Mutations in a minibinder against an OmpR/PhoB-type domain

The binder covers a surface of helices, a short strand and an adjoining loop on an OmpR/PhoB-type domain-containing protein from Sodalis glossinidius. This surface is largely polar and carries several positive charges.

Target sequence: MQLIVLKKYIINDIIEFNADECVLVYIHTGDVTPLTLSTSRLLEYFVNSGGIILTRESLLENVWSKYGLTASGNNLNQYVSVLRRTLAGLGINNFIDTLPKVGFKLNPGVTITLPSDGEIAEHMPLVDHEKLSVVD

Starting minibinder, 92 residues: NREELEFVLSLFISFYQDFEAYESLEDFREDYGEEDFENAASILLSSSDEEVRRLGEELASRFPYERLKNVSKEELRAFLEKIIEILERKLQ

Co-folded model of the target and the binder:
């Protein structure tokens, strides 16, 4: 039973996704692109999917409904489109495949790896980032 | 405003990537419902840029939700290529 897991992912060897911080880091420059909480949760769901088909219903449930948020199929389309364009701007094209009338899946050409095993956080809080953790 | 146009651009890029995978535009319409097209048209029509407003007028008149099922893929593809090219230019 492992205690601490950093939610960091390496996408196509060029982007580090930090799900806890809701950021993308372009590895070559260190440039940070912030994500909204819902966009970050959407990306996290895809990167943990193992490439299986994610139905529109499962996406709405796992990104919004289980956190007490309401979303529609139009909201899903909006967030998928923003995620696609954000990743394309960072050099990741064709991240998500659409399966008509079913849902989406991670494109099989995308590689997801984990960073070094040496990155272990001393604290692993379960944090709801939609509350007071976002301050401008 | 810029954020709204970025959203519309992102949405139409997704339409462009996806619509060819559908057997019919009716099936595409079922996934990309009336609200997506109406919101996009409203944003375009509210722009201060005349060229962007003309795209909104074209979207609203040629591709309203109830007519989309009767539009050929070729007509939709041409419009999507046009709107993406124009919006990318405006947002550069």
């Amino acid at each position: 039973m492992q205690l601490i897991v950093l939610k960091k992912y390496i996408i196509n060897d060029i982007i580090e996704f930090n799900a806890d911080e809701c950021v993308l880091v372009y590895i070559h420059t260190g440039d940070v692109t912030p994500l909204t909480l819902s966009t970050s949760r959407l990306l996290e769901y895809f990167v943990n999917s193992g490439g299986i088909i994610l139905t529109r219903e499962s996406l709405l449930e796992n990104v919004w409904s289980k956190y007490g948020l309401t979303a529609s199929g139009n909201n899903l389309n909006q967030y998928v489109s923003v995620l696609r364009r954000t990743l394309a701007g960072l050099g990741i094209n064709n991240f998500i495949d659409t399966l008509p009338k079913v849902g989406f899946k991670l494109n099989p050409g995308v590689t997801i790896t984990l960073p070094s095993d040496g990155e272990i956080a001393e604290h692993m809080p379960l944090v709801d980032h939609e509350k007071l953790s976002v301050v401008d | 405003n810029r954020e709204e146009l970025e959203f519309v651009l992102s949405l139409f890029i997704s339409f462009y990537q996806d619509f060819e995978a559908y057997e019919s535009l009716e099936d595409f319409r079922e996934d990309y419902g009336e609200e997506d097209f109406e919101n996009a048209a409203s944003i375009l029509l509210s722009s201060s840029d005349e060229e962007v407003r003309r795209l909104g007028e074209e979207l609203a008149s040629r591709f309203p939700y109830e007519r989309l099922k009767n539009v050929s893929k070729e007509e939709l593809r041409a419009f999507l290529e046009k709107i993406i090219e124009i919006l990318e230019r405006k947002l550069q």

The target's helices contribute R56, G73, N74, N77, Q78, S81, V82, R84 and R85, its strand I96, D97 and T98, and its loop P100 and K101. All structures and mutational effects here are computed rather than measured. Each mutant is made from and compared with the template, the best design so far. Mutations are always in the binder.

Mutant 1. The change is D27Y with E30D and E35F, and the predicted effect on binding is destabilizing. In helix 2, Y27 still rests against target K101 but cannot form the aspartate's salt bridge, while D30 keeps its own. In helix 3, F35 touches target N74 without the former hydrogen bond. Either lost polar contact could contribute.

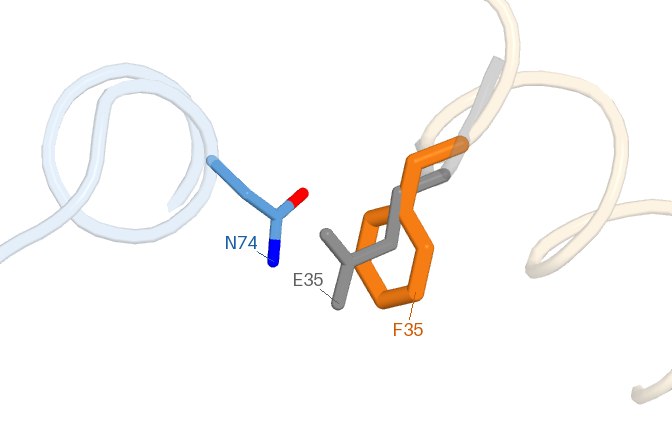
E35F beside target N74, with the old side chain in gray, the new one in orange and the target in blue. Dashes in these pictures mark polar contacts in a single prediction; the description keeps to bonds found in a majority of the models.

Mutant 2. In this model, L11M appears to leave the binder better at binding the target. The helix 1 leucine grazes target N77 and S81, and the more flexible methionine grazes only S81. Small gains and losses elsewhere do not explain the improvement. L11M enters the template.

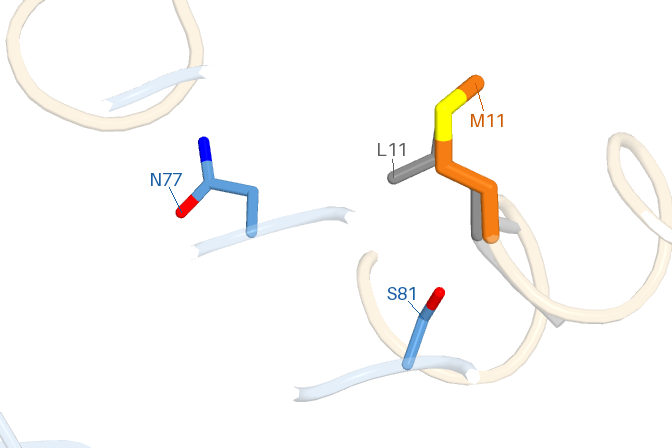
L11M with target N77 and S81.

Mutant 3. Carrying A21K, the binder is predicted to bind better than the template. Both side chains lie against target P100 at the end of helix 1. The lysine also brings a positive charge near target R84, normally unfavorable, so the contacts give no clear reason for the gain. A21K is carried forward.

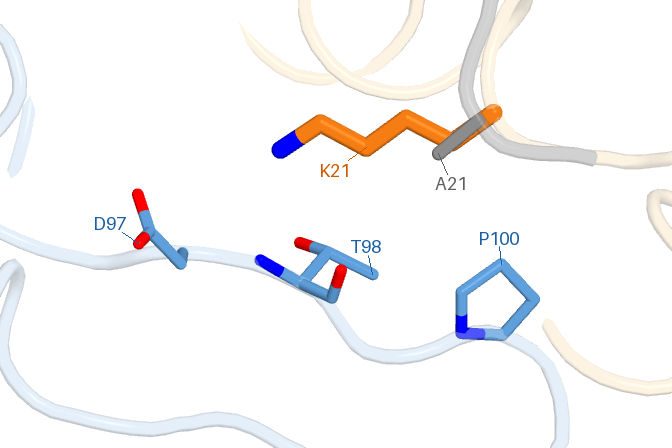
A21K with target D97, T98 and P100.

Mutant 4. The combination of I13M, Q17Y and E35R is predicted to be strongly destabilizing for binding. Y17 gains packing against target R84 and a hydrogen bond to N94, but M13 largely loses contact with target R85, as does R35 with target N74. Looser packing and added positive charge near a basic surface may outweigh the gains.

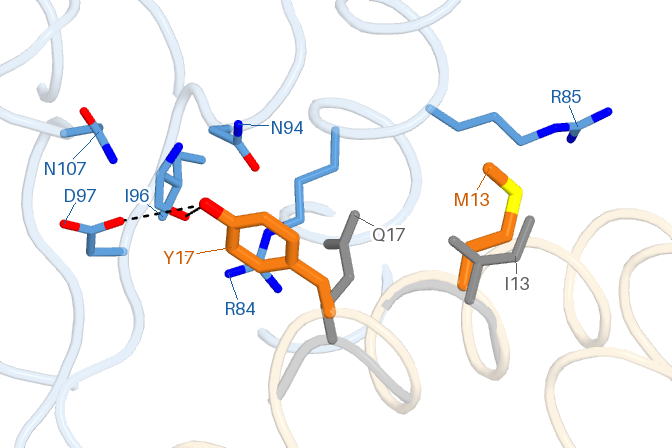
Q17Y and I13M with target R84, R85 and N94.

Mutant 5. As modelled, M11F and S14D leave the binder far worse at binding the target. In the template, S14 sits against target S81 and hydrogen-bonds to R84. The mutant cannot be placed reliably on the target. A rigid ring or a partly buried charge might disrupt this face of helix 1, but the two effects cannot be separated.

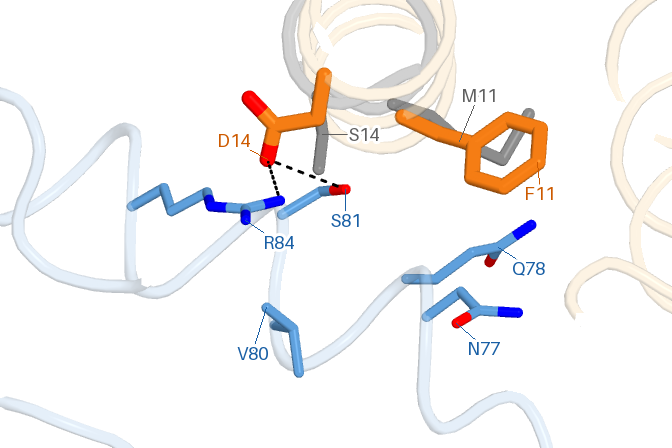
S14D and M11F with target N77, Q78, S81 and R84.

Mutant 6. With Q17N and D31E, the binder is expected to bind worse than the template. The shorter N17 loses a marginal contact with target R84. E31 retains the aspartate's contacts with target R56, N77 and K101, but neighboring binder E30 loses its salt bridge to K101. These modest changes leave the cause uncertain.

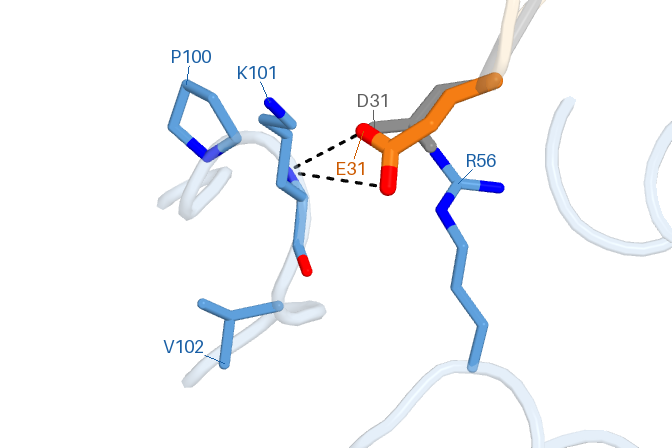
D31E with target R56, P100 and K101.

Mutant 7. For K21V, Y32S and D36Y, the computed verdict is strongly destabilizing for binding. V21 contacts target T98 and P100. The small S32 gives up the tyrosine's packing against target N77, and Y36 replaces a hydrogen bond to N77 with packing against it and target Q78. The binder shifts on the target, possibly because bulk is redistributed around N77.

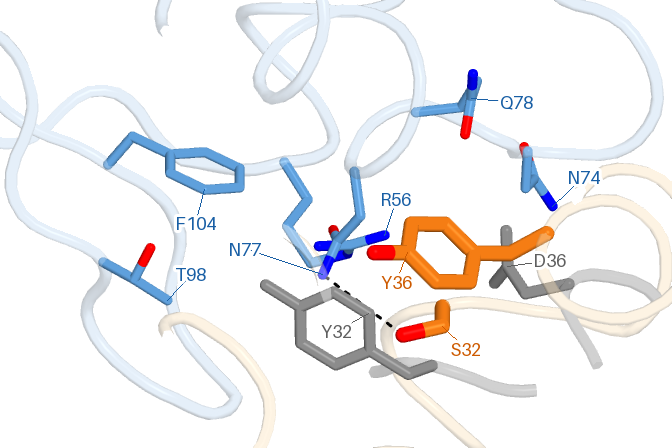
D36Y and Y32S with target R56, N74, N77 and Q78.

Mutant 8. In this model, E30L appears to leave the binder no better or worse at binding the target. Leucine removes a helix 2 salt bridge to target K101 and makes no lasting contact, which suggests that this bridge is dispensable. The template keeps E30.

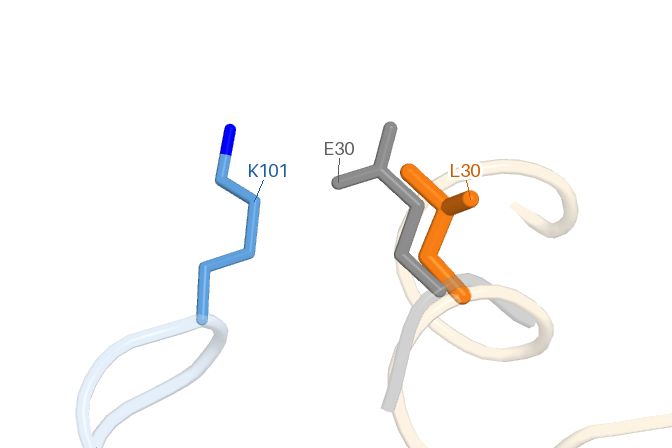
E30L with target K101.

Mutant 9. Carrying D31F, the binder is predicted to bind far worse than the template. D31 forms a salt bridge with target R56 and hydrogen-bonds to target N77 and the K101 backbone. With phenylalanine, no dependable binding geometry emerges. This polar site probably needs a compact hydrogen-bond acceptor and cannot accommodate a nonpolar ring.

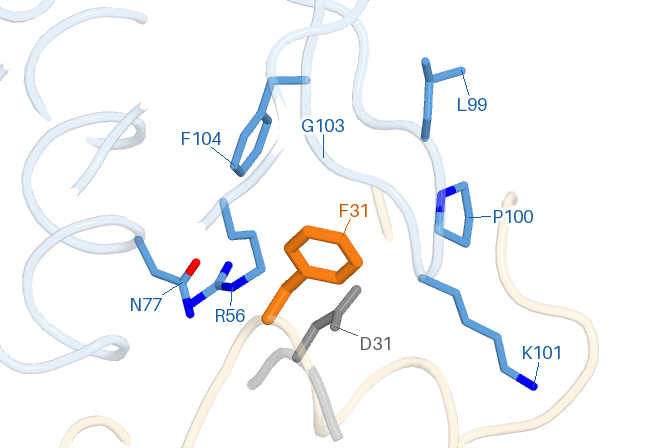
D31F with target R56, N77, K101 and F104.

Mutant 10. The change is D27Y alone, and the predicted verdict is destabilizing for binding. The aspartate lies against target K101 and pairs with its charge, whereas tyrosine only brushes it. A small acidic side chain appears to suit the lysine's surroundings better than a neutral ring.

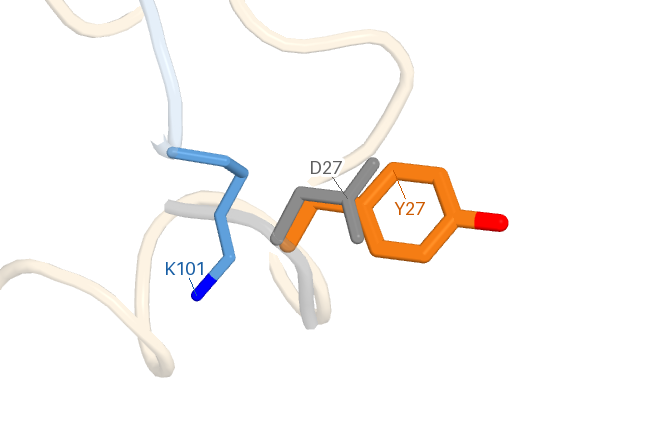
D27Y with target K101.

Mutant 11. As modelled, I13K and E88D leave the binder worse at binding the target. K13 replaces packing against target R85 with a nearby positive charge. In helix 5, the shorter D88 loses a faint contact with the same arginine. Repulsion is a plausible cause, although neither mutation is tested alone.

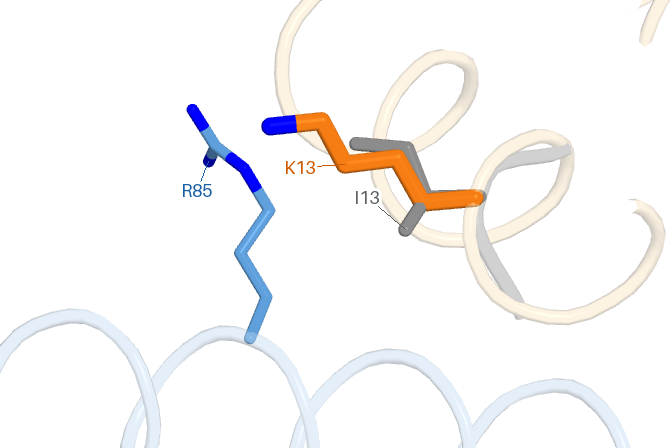
I13K with target R85.

Mutant 12. With S10A and I13E, the binder is expected to bind better than the template. A10 keeps the serine's contact with target R85 and adds S81, while E13 turns packing against R85 into a salt bridge. The contrast with K13 suggests charge complementarity, though alanine, which favors helices, may also help. Both mutations enter the template.

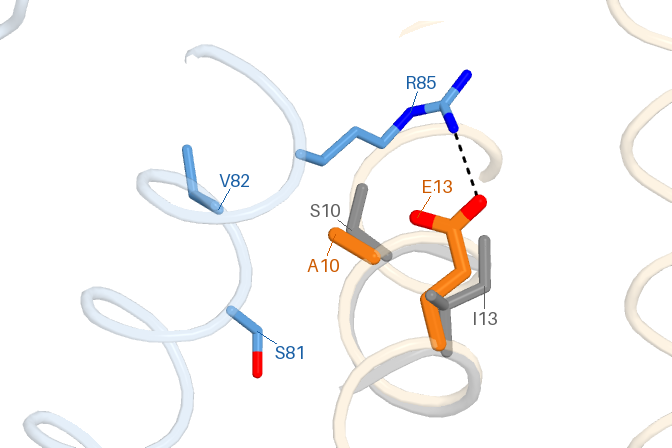
S10A and I13E with target S81, V82 and R85.

Mutant 13. The combination of F7I, D36N and P64S is predicted to be stabilizing for binding. I7 has less contact with target Q78 and V82, and loop position 64 makes no persistent contact before or after. D36 hydrogen-bonds to target N74 and N77, whereas N36 bonds to the N74 backbone. Binder D31 switches its salt bridge from target R56 to K101, and binder D27 loses its bridge. No single mutation can be credited, and all three are carried forward.

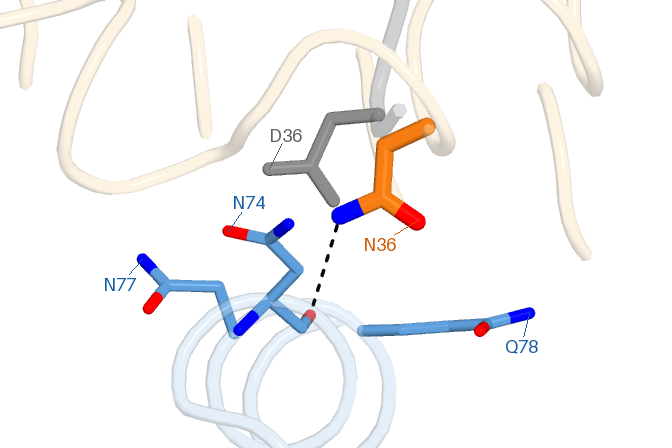
D36N with target N74, N77 and Q78.

Mutant 14. In this model, L9N appears to leave binding about the same. The polar asparagine loses most of the leucine's contact with target R85, while binder I7 settles against target V82. The leucine's packing seems either minor or compensated. The template keeps L9.

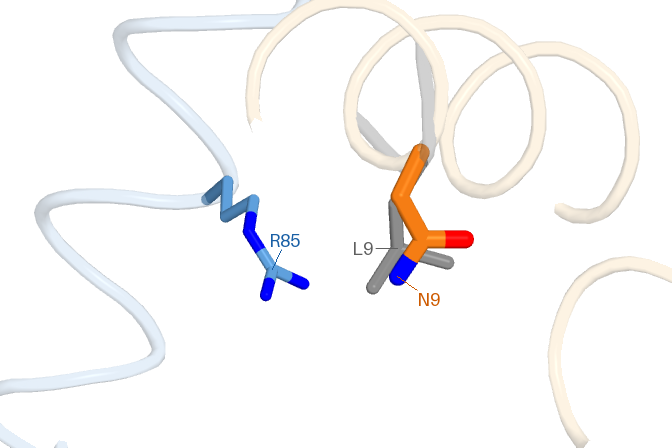
L9N with target R85.

Mutant 15. Carrying K21R and Y32F, the binder is predicted to bind worse than the template. R21 stays against target P100 and gains a salt bridge to D97. F32 trades packing against target N77 for a backbone hydrogen bond. Losses elsewhere may outweigh the new bridge: binder E6, Q17 and D31 each lose a polar contact, with target R85, I96 and R56 respectively.

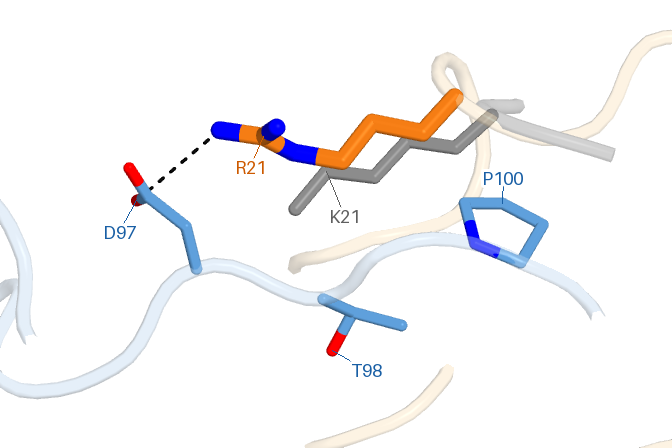
K21R with target D97, T98 and P100.

Mutant 16. For Q17H, Y22W and E30S, the computed verdict is strongly destabilizing for binding. H17 hydrogen-bonds to target N94 instead of the I96 backbone, and loop residue W22 covers target T98 and P100 instead of P100 and K101. Binder positions 30 and 31 both lose their salt bridges to K101. Since E30L is tolerated, the loss at position 30 alone is an unlikely explanation.

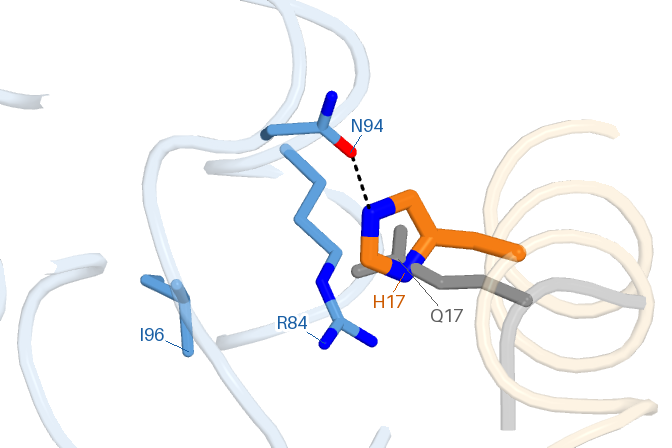
Q17H with target R84, N94 and I96.

The best design overall is mutant 13, which carries F7I, S10A, L11M, I13E, A21K, D36N and P64S. It is predicted to bind far better than the starting design, and its interface is modelled with confidence.

Final sequence: NREELEIVLAMFESFYQDFEKYESLEDFREDYGEENFENAASILLSSSDEEVRRLGEELASRFSYERLKNVSKEELRAFLEKIIEILERKLQ

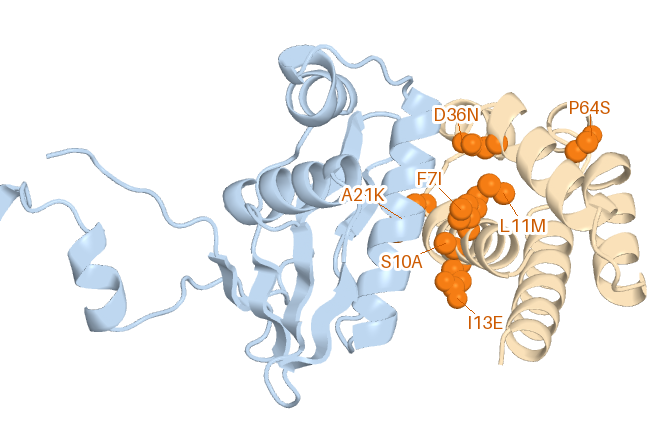
The final complex, with the target in pale blue, the binder in pale orange and side chains that differ from the start as orange spheres.

The predictions favor acidic side chains facing the target's basic ones: binder E6 and E13 at target R85, binder D18 at target R84, and binder D27 and D31 near target K101, with D31 also contacting R56. Single mutations support D31 most strongly and D27 next, while E6 and D18 are supported by contacts alone. Binder L9 and E30 each tolerate the single replacement tried.

Around these charges, the favored binder has small residues, A10 and S14, against the target helix at S81, with M11 alongside. Its amides Q17 and N36 reach the target backbone, K21 and Y22 cover target P100, and Y32 lies against target N77. The predictions disfavor the aromatic replacements at binder positions 27 and 31. Less certainly, because the evidence comes from combined mutations, they also disfavor a positive charge at 13, a ring at 11 paired with an acid at 14, and replacement of Q17 or Y32.